A tryptophan, its broad indole ring available for packing, stood out in the helical site on the target, a Ferritin/DPS protein domain-containing protein from Cyclobacterium. Every structure and outcome described here was computed, not measured.

Target sequence: MRPTETYLEYTDLSVKINIKIFQQLLADELVLYAKTLGASSRVITNKDDSITFFHDKIRMIEKALYIINNQIRKLNFNSQGTLKNRLQNANLNEFDTKSSDSEYFIRNLLDDHQLIIESIRKYLKDDFIYLNSNDSLNLIAEVLQLHIEMTWLLRDLLIKINYS

Starting minibinder, 64 residues: MTPEERARLREIRAKHKEIQLKIIRARHNGAPDEVIARYIAEYKEVKKGSPNRSGWDDKYLYRL

Predicted starting complex, target first:
């Protein structure tokens, strides 16, 4: 087998794996975005900080959505999926419709961020050879830091609700 | 958060992203543990500049 032919097959596989990973991340970000919007109207706190908190968090998720979608378009500019098709592989689950407890919503969102962070770690562990490009690693590092920061913000909010 | 606190958090996030990239690349390039530890220490030092006192869960640094 010629090195050129092996290189081309490897490159095609790398593109397919990158698209799959970023579509999986996008699916989870979309679920997280919808859940965060829903939580913004249901979480009750004694302070005006809740309005600013959810506004800031929504902006951070929108940035993650933008970055990931741009990468998918770069890799497959003809790909157009419906919202339903994009969501079918999401790992995140919607809220239990019976709960009205603010702590439940915050803890559920914390679990969602942890799932996304762990998914990223698994991709870096299992698929690094396919993700080792400046574009892919920069995207992953940015998205990872956004979720770590949002976890911190949610923990602060949980403390305020429980001890205020 | 105040606008000043938001701006500071954005700066911290950008610095953390750059350090995360150093860690990710260093691990896969087989860098000595001492080099990785230096980058983790740098990450932790930047975290101290956060306007909030809440601890971040640093265990994620050791699993990259």
């Amino acid at each position: 087998m010629r090195p050129t032919e092996t290189y081309l097959e490897y490159t095609d596989l790398s593109v397919k794996i990158n698209i799959k990973i970023f579509q999986q991340l996008l699916a989870d970000e979309l679920v997280l975005y919808a859940k965060t919007l829903g939580a913004s109207s249901r979480v009750i706190t004694n302070k005006d900080d809740s309005i600013t908190f959810f506004h800031d968090k929504i902006r951070m998720i929108e940035k993650a959505l933008y970055i990931i979608n741009n990468q998918i378009r770069k890799l497959n500019f003809n790909s157009q999926g419906t919202l339903k098709n994009r969501l079918q592989n999401a790992n995140l689950n919607e809220f239990d419709t019976k709960s009205s407890d603010s702590e439940y919503f915050i803890r559920n969102l914390l679990d969602d961020h942890q799932l996304i962070i762990e998914s990223i770690r698994k991709y870096l562990k299992d698929d690094f050879i396919y993700l080792n490009s400046n574009d892919s690693l920069n995207l992953i590092a940015e998205v990872l830091q956004l979720h770590i920061e949002m976890t911190w913000l949610l923990r602060d909010l949980l403390i305020k609700i429980n001890y205020s | 958060m105040t606008p000043e606190e938001r701006a500071r958090l954005r700066e911290i996030r950008a610095k953390h992203k750059e350090i995360q990239l150093k860690i990710i690349r260093a691990r896969h390039n087989g860098a000595p543990d001492e080099v990785i530890a230096r980058y983790i220490a740098e990450y932790k030092e930047v975290k101290k500049g956060s306007p909030n006192r809440s601890g971040w869960d640093d265990k994620y640094l050791y699993r990259l």

The binder's first helix ran across target Leu124, Phe128, Leu137, Ala141 and Gln145, while a loop met the tryptophan, Trp152. Each variant was made from, and compared with, the best binder so far, called the baseline. All mutations were in the binder.

## Variant 1

Tyr43 in helix 2, which hydrogen-bonded to target Gln145, was changed to Asn. The variant ranked worse. No reliable complex emerged, perhaps because Asn was too short to replace the ring and its hydroxyl.

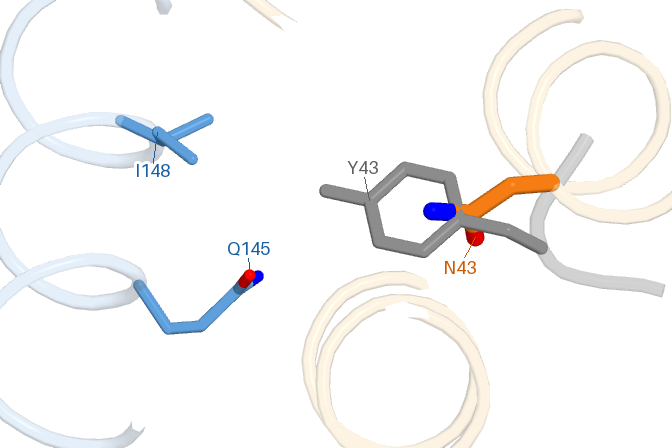
Tyr43 to Asn beside target Gln145 and Ile148, with the old side chain gray, the new one orange and target residues blue. Dashes in these pictures mark polar contacts in a single prediction; only those that persist from model to model count as bonds in the text.

## Variant 2

Arg25 to Ile replaced a helix 1 residue that hydrogen-bonded to target Asn134 and touched Leu137. It was predicted to be harmless, and the baseline stayed. Ile made no lasting contact, but gains elsewhere, including binder Gln20 against target Leu144, may have compensated.

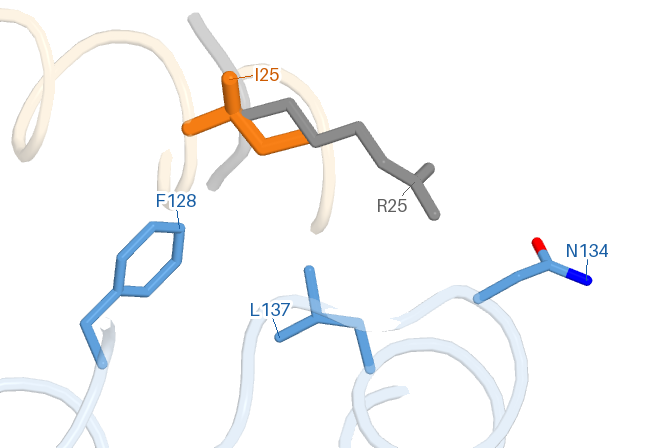
Arg25 to Ile, with target Phe128, Asn134 and Leu137.

## Variant 3

Ile24 to Ser and Arg25 to Leu altered neighbors that met target Leu124 and Phe128, and Asn134 and Leu137, respectively. The pair scored far below the baseline, and its placement was uncertain. Since position 25 had tolerated Ile, losing the hydrophobic Ile24 was the likelier cause, though it was not tested alone.

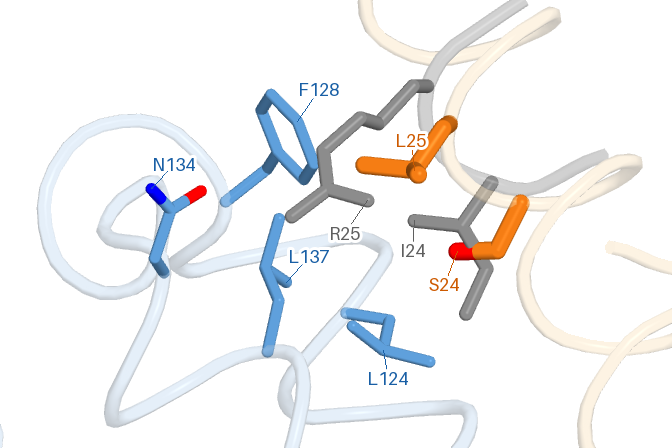
Ile24 to Ser and Arg25 to Leu, laid onto the earlier pose, with target Leu124, Phe128, Asn134 and Leu137.

## Variant 4

Trp56 to Lys changed a loop residue lying against target Ile148, Glu149 and Trp152. This variant ranked higher and became the baseline. Lys held no steady contact, but binder His16 gained a hydrogen bond to target Gln145 and contact with Trp152, and binder Gln20 reached target Leu144. Removing the bulky ring may have let helix 1 settle better, despite lost polar bonds to target Glu142 and Asn134.

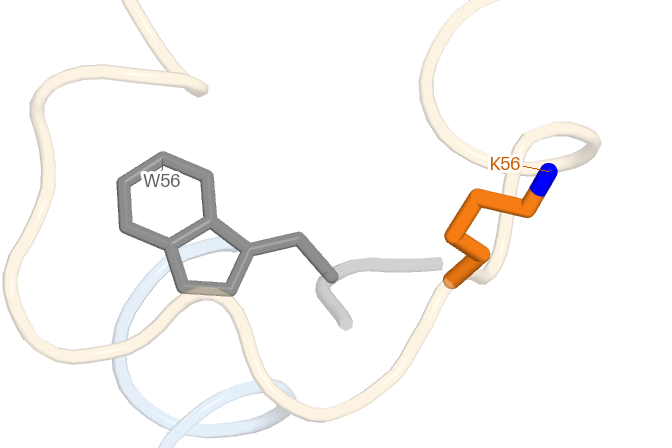
Trp56 to Lys, with the old binder laid onto the new pose and no target residue near enough to draw.

## Variant 5

Arg6 to Asp was combined with Leu64 to Glu. Arg6, in helix 1, had formed a salt bridge with target Asp56, and the terminal Leu64 had touched target Leu144. Together they were expected to hurt. Neither acid kept a stable contact, so lost charge pairing, lost hydrophobic packing or both could have been responsible.

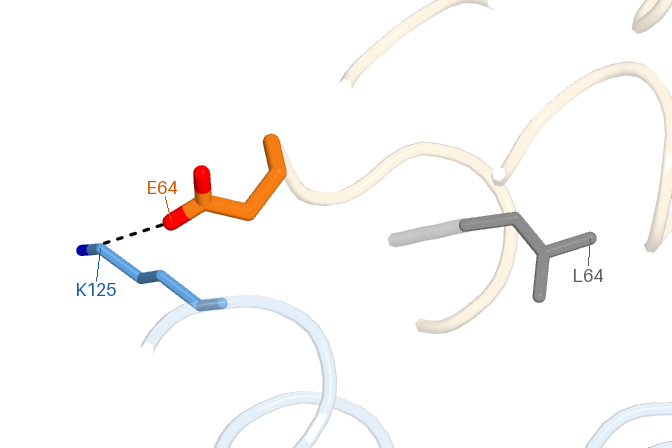
Leu64 to Glu near target Lys125, with the old binder laid onto the new pose.

## Variant 6

Arg13 to Lys accompanied Arg63 to Asp. In helix 1, Arg13 had paired with target Glu149 and touched Leu146, near Lys63. In helix 3, Arg63 had paired with target Glu118 and made a backbone hydrogen bond to Arg121. The variant ranked far lower and could not be placed reliably. Asp may have repelled target Glu118, or Lys may have substituted poorly for arginine's broad charged group.

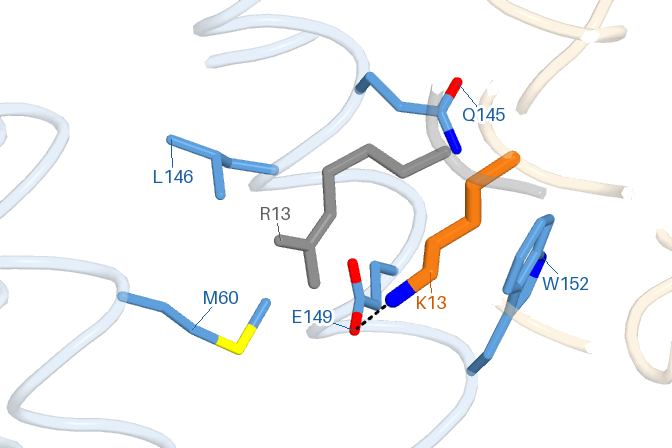
Arg13 to Lys, with target Met60, Gln145, Leu146, Glu149 and Trp152.

## Variant 7

His16 to Leu and Lys17 to Glu changed the middle of helix 1. His16 had contacted target Gln145 and Trp152, and Lys17 target Asn138, Ala141 and Glu142. The combination was predicted to be very harmful and gave no dependable complex. Placing an acid beside target Glu142 was one plausible cause.

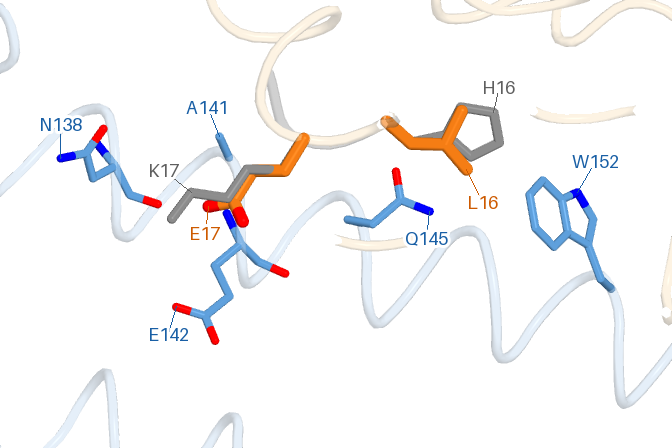
His16 to Leu and Lys17 to Glu, with target Asn138, Ala141, Glu142, Gln145 and Trp152.

## Variant 8

Tyr60 to Trp enlarged a helix 3 residue that touched target Gln114 and Ile117 and made a backbone hydrogen bond to Arg121. It scored far below the baseline. Trp lay against target Arg121 and Ile148 instead, while binder Lys17, Tyr43 and Arg63 lost interactions, suggesting that the larger ring disturbed the wider fit.

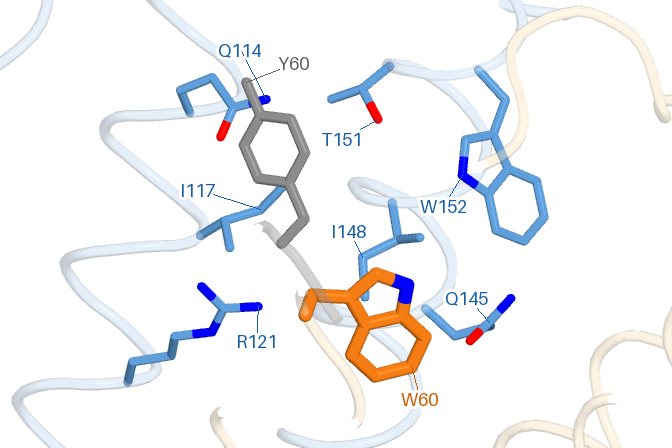
Tyr60 to Trp among target residues including Gln114, Ile117, Arg121 and Ile148.

## Variant 9

Tyr43 to Phe removed the hydroxyl from a residue that hydrogen-bonded to target Gln145 and now also touched Trp152. The result ranked lower. Phe contacted both target residues but could not form the hydrogen bond, implying that the hydroxyl mattered.

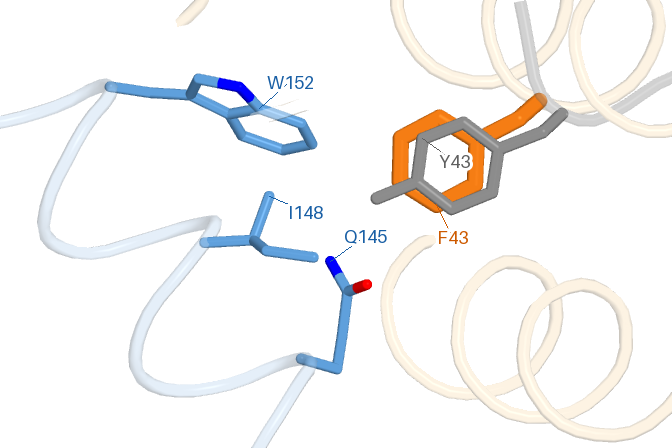
Tyr43 to Phe, with target Gln145, Ile148 and Trp152.

## Variant 10

Arg6 to Glu reversed the charge paired with target Asp56. The mutation was expected to hurt. Glu found no steady partner, although binder Lys17 regained its salt bridge with target Glu142. As with Asp in variant 5, an acid probably suited this acidic neighbor poorly.

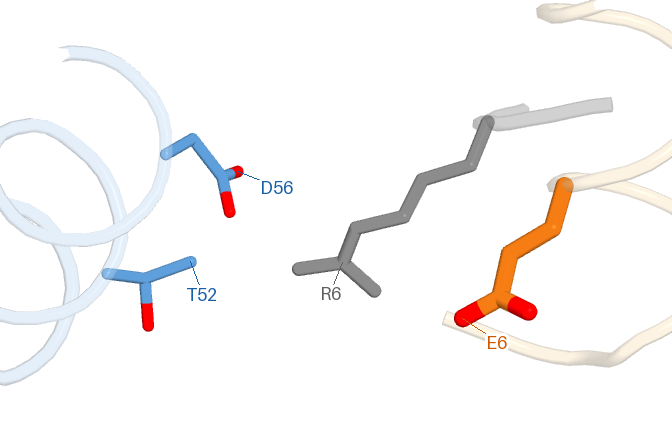
Arg6 to Glu, with target Thr52 and Asp56.

## Variant 11

His28 to Trp came with Tyr43 to Met. His28, in helix 1, had rested on target Phe128, and Tyr43 had met target Gln145 and Trp152. The pair ranked far worse, with no trustworthy placement. Earlier results at position 43 cast suspicion on Met, without separating the two mutations.

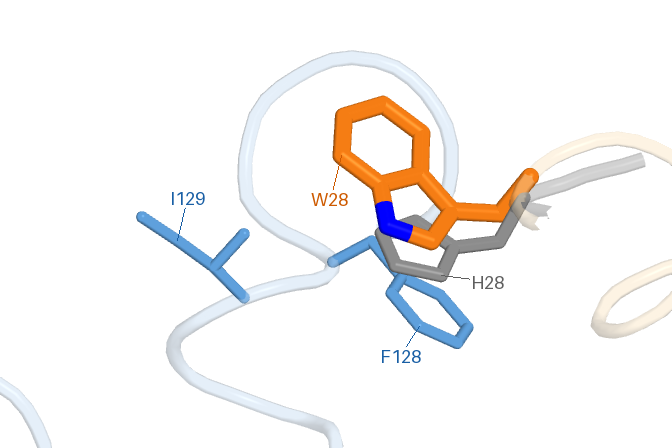
His28 to Trp, laid onto the earlier pose, with target Phe128 and Ile129.

## Variant 12

Gln20 to Leu replaced a helix 1 residue that touched target Leu144 and hydrogen-bonded to Gln145. It scored far above the baseline and was carried forward. Leu packed against target Leu144, Gln145 and Ile148, and binder Lys17 and Arg25 gained hydrogen bonds to target Asn138 and Asn134. A nonpolar side chain apparently suited this largely hydrophobic patch better than an amide.

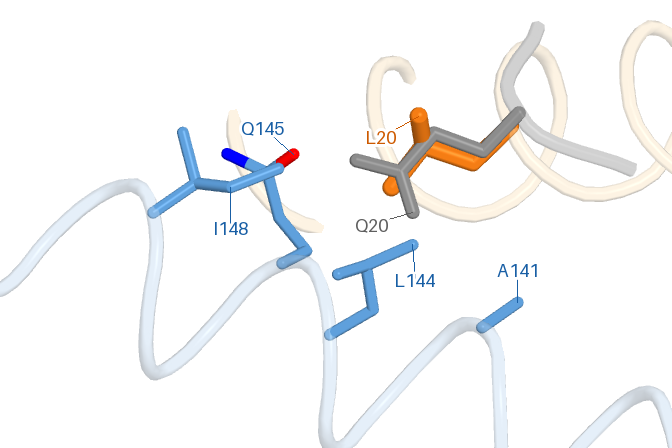
Gln20 to Leu, with target Ala141, Leu144, Gln145 and Ile148.

## Variant 13

Arg63 to Gln neutralized a residue that paired with target Glu118 but also lay against the positive Arg121. The variant ranked about level and was not kept. Gln still touched target Arg121, and relief from repulsion may have offset the lost salt bridge.

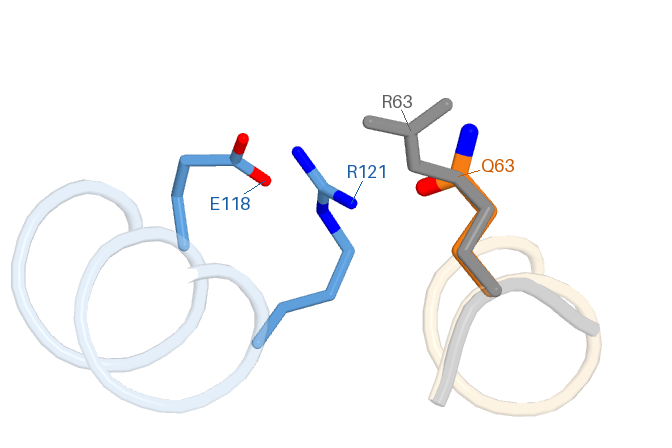
Arg63 to Gln, with target Glu118 and Arg121.

## Variant 14

Asp57 to Met altered a loop residue without a consistent target contact. It was predicted to be harmless, leaving the baseline unchanged. Met only grazed target Ile117, Ile148, Thr151, Trp152 and Arg155, probably burying too little surface to matter.

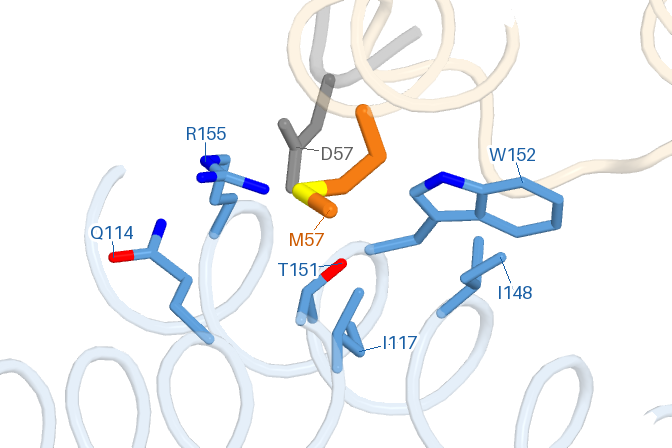
Asp57 to Met, with target Gln114, Ile117, Ile148, Thr151, Trp152 and Arg155.

## Variant 15

His16 to Leu was paired with Lys47 to Ser in helix 2. Both old residues had touched target Trp152, and His16 had also hydrogen-bonded to target Gln145. The variant ranked better and became the baseline. Leu16 lay against target Gln145 and Trp152, and Ser47 also touched that ring. In the binder loop, Asn52 gained a hydrogen bond to target Glu149, Arg53 met target Trp152, and Ser54 switched its hydrogen bond from target Asp156 to the Trp152 backbone.

A better fit around the tryptophan may explain the gain, but neither mutation could be credited alone. The result also pointed to Lys17 to Glu as the likelier problem in variant 7, although the baselines differed.

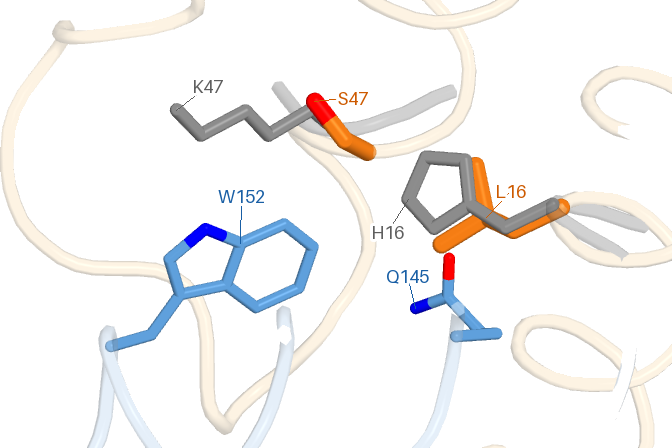
His16 to Leu and Lys47 to Ser, with target Gln145 and Trp152.

## Variant 16

His28 to Trp, on its own, enlarged a residue touching target Leu124 and Phe128. It scored about level with the baseline and was not adopted. Trp kept target Phe128 and traded Leu124 for Ile129, seemingly an even exchange. This tolerance added to the suspicion on Tyr43 to Met in variant 11.

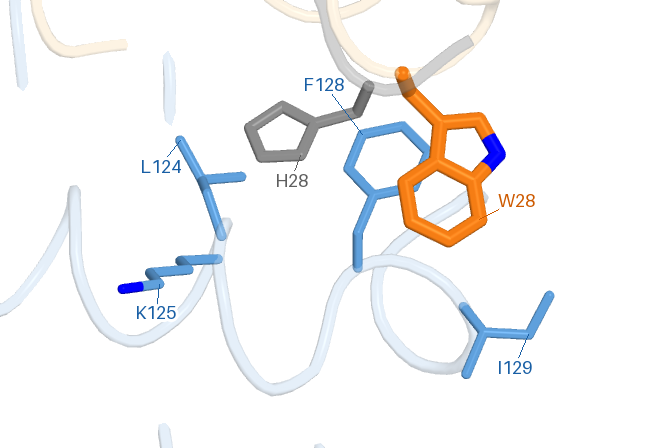
His28 to Trp, with target Leu124, Lys125, Phe128 and Ile129.

## Final design and target preferences

Variant 15 was the best overall and ranked far higher than the start. It carried Trp56 to Lys, Gln20 to Leu, His16 to Leu and Lys47 to Ser.

Final sequence: MTPEERARLREIRAKLKEILLKIIRARHNGAPDEVIARYIAEYKEVSKGSPNRSGKDDKYLYRL

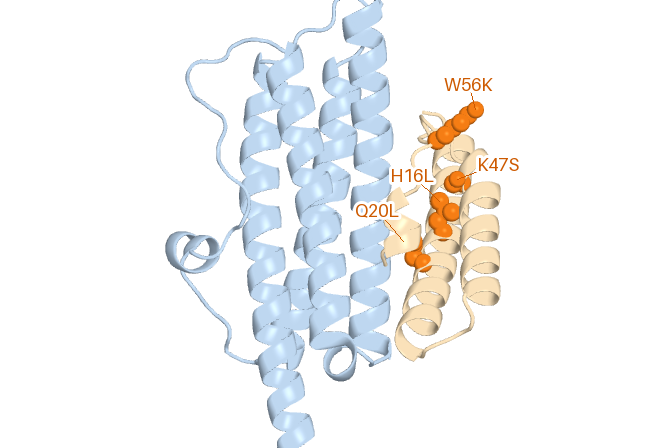
The whole final complex, with the target pale blue, the binder pale orange and side chains that differ from the start as orange spheres.

The predictions favored a hydrophobic face on binder helix 1. Leu20 against target Leu144 and Ile148 had the clearest support, flanked by binder Leu16, Leu21 and Ile24, which met target Trp152, Leu137 and Phe128, respectively. They also favored Tyr at binder position 43, with its hydroxyl reaching target Gln145, and Arg at position 6, opposite target Asp56. Paired mutations gave weaker support for keeping binder Arg13 and Lys17 near target Glu149 and Glu142. Lys was preferred to Trp at binder position 56, while positions 25, 28, 57 and 63 each tolerated a substitution.

The binder changes to avoid, by these predictions, were replacing Tyr43, enlarging Tyr60 to Trp and placing an acid at position 6. Acids at positions 17 and 63 and a small polar residue at position 24 were also suspect, though each appeared only alongside another mutation.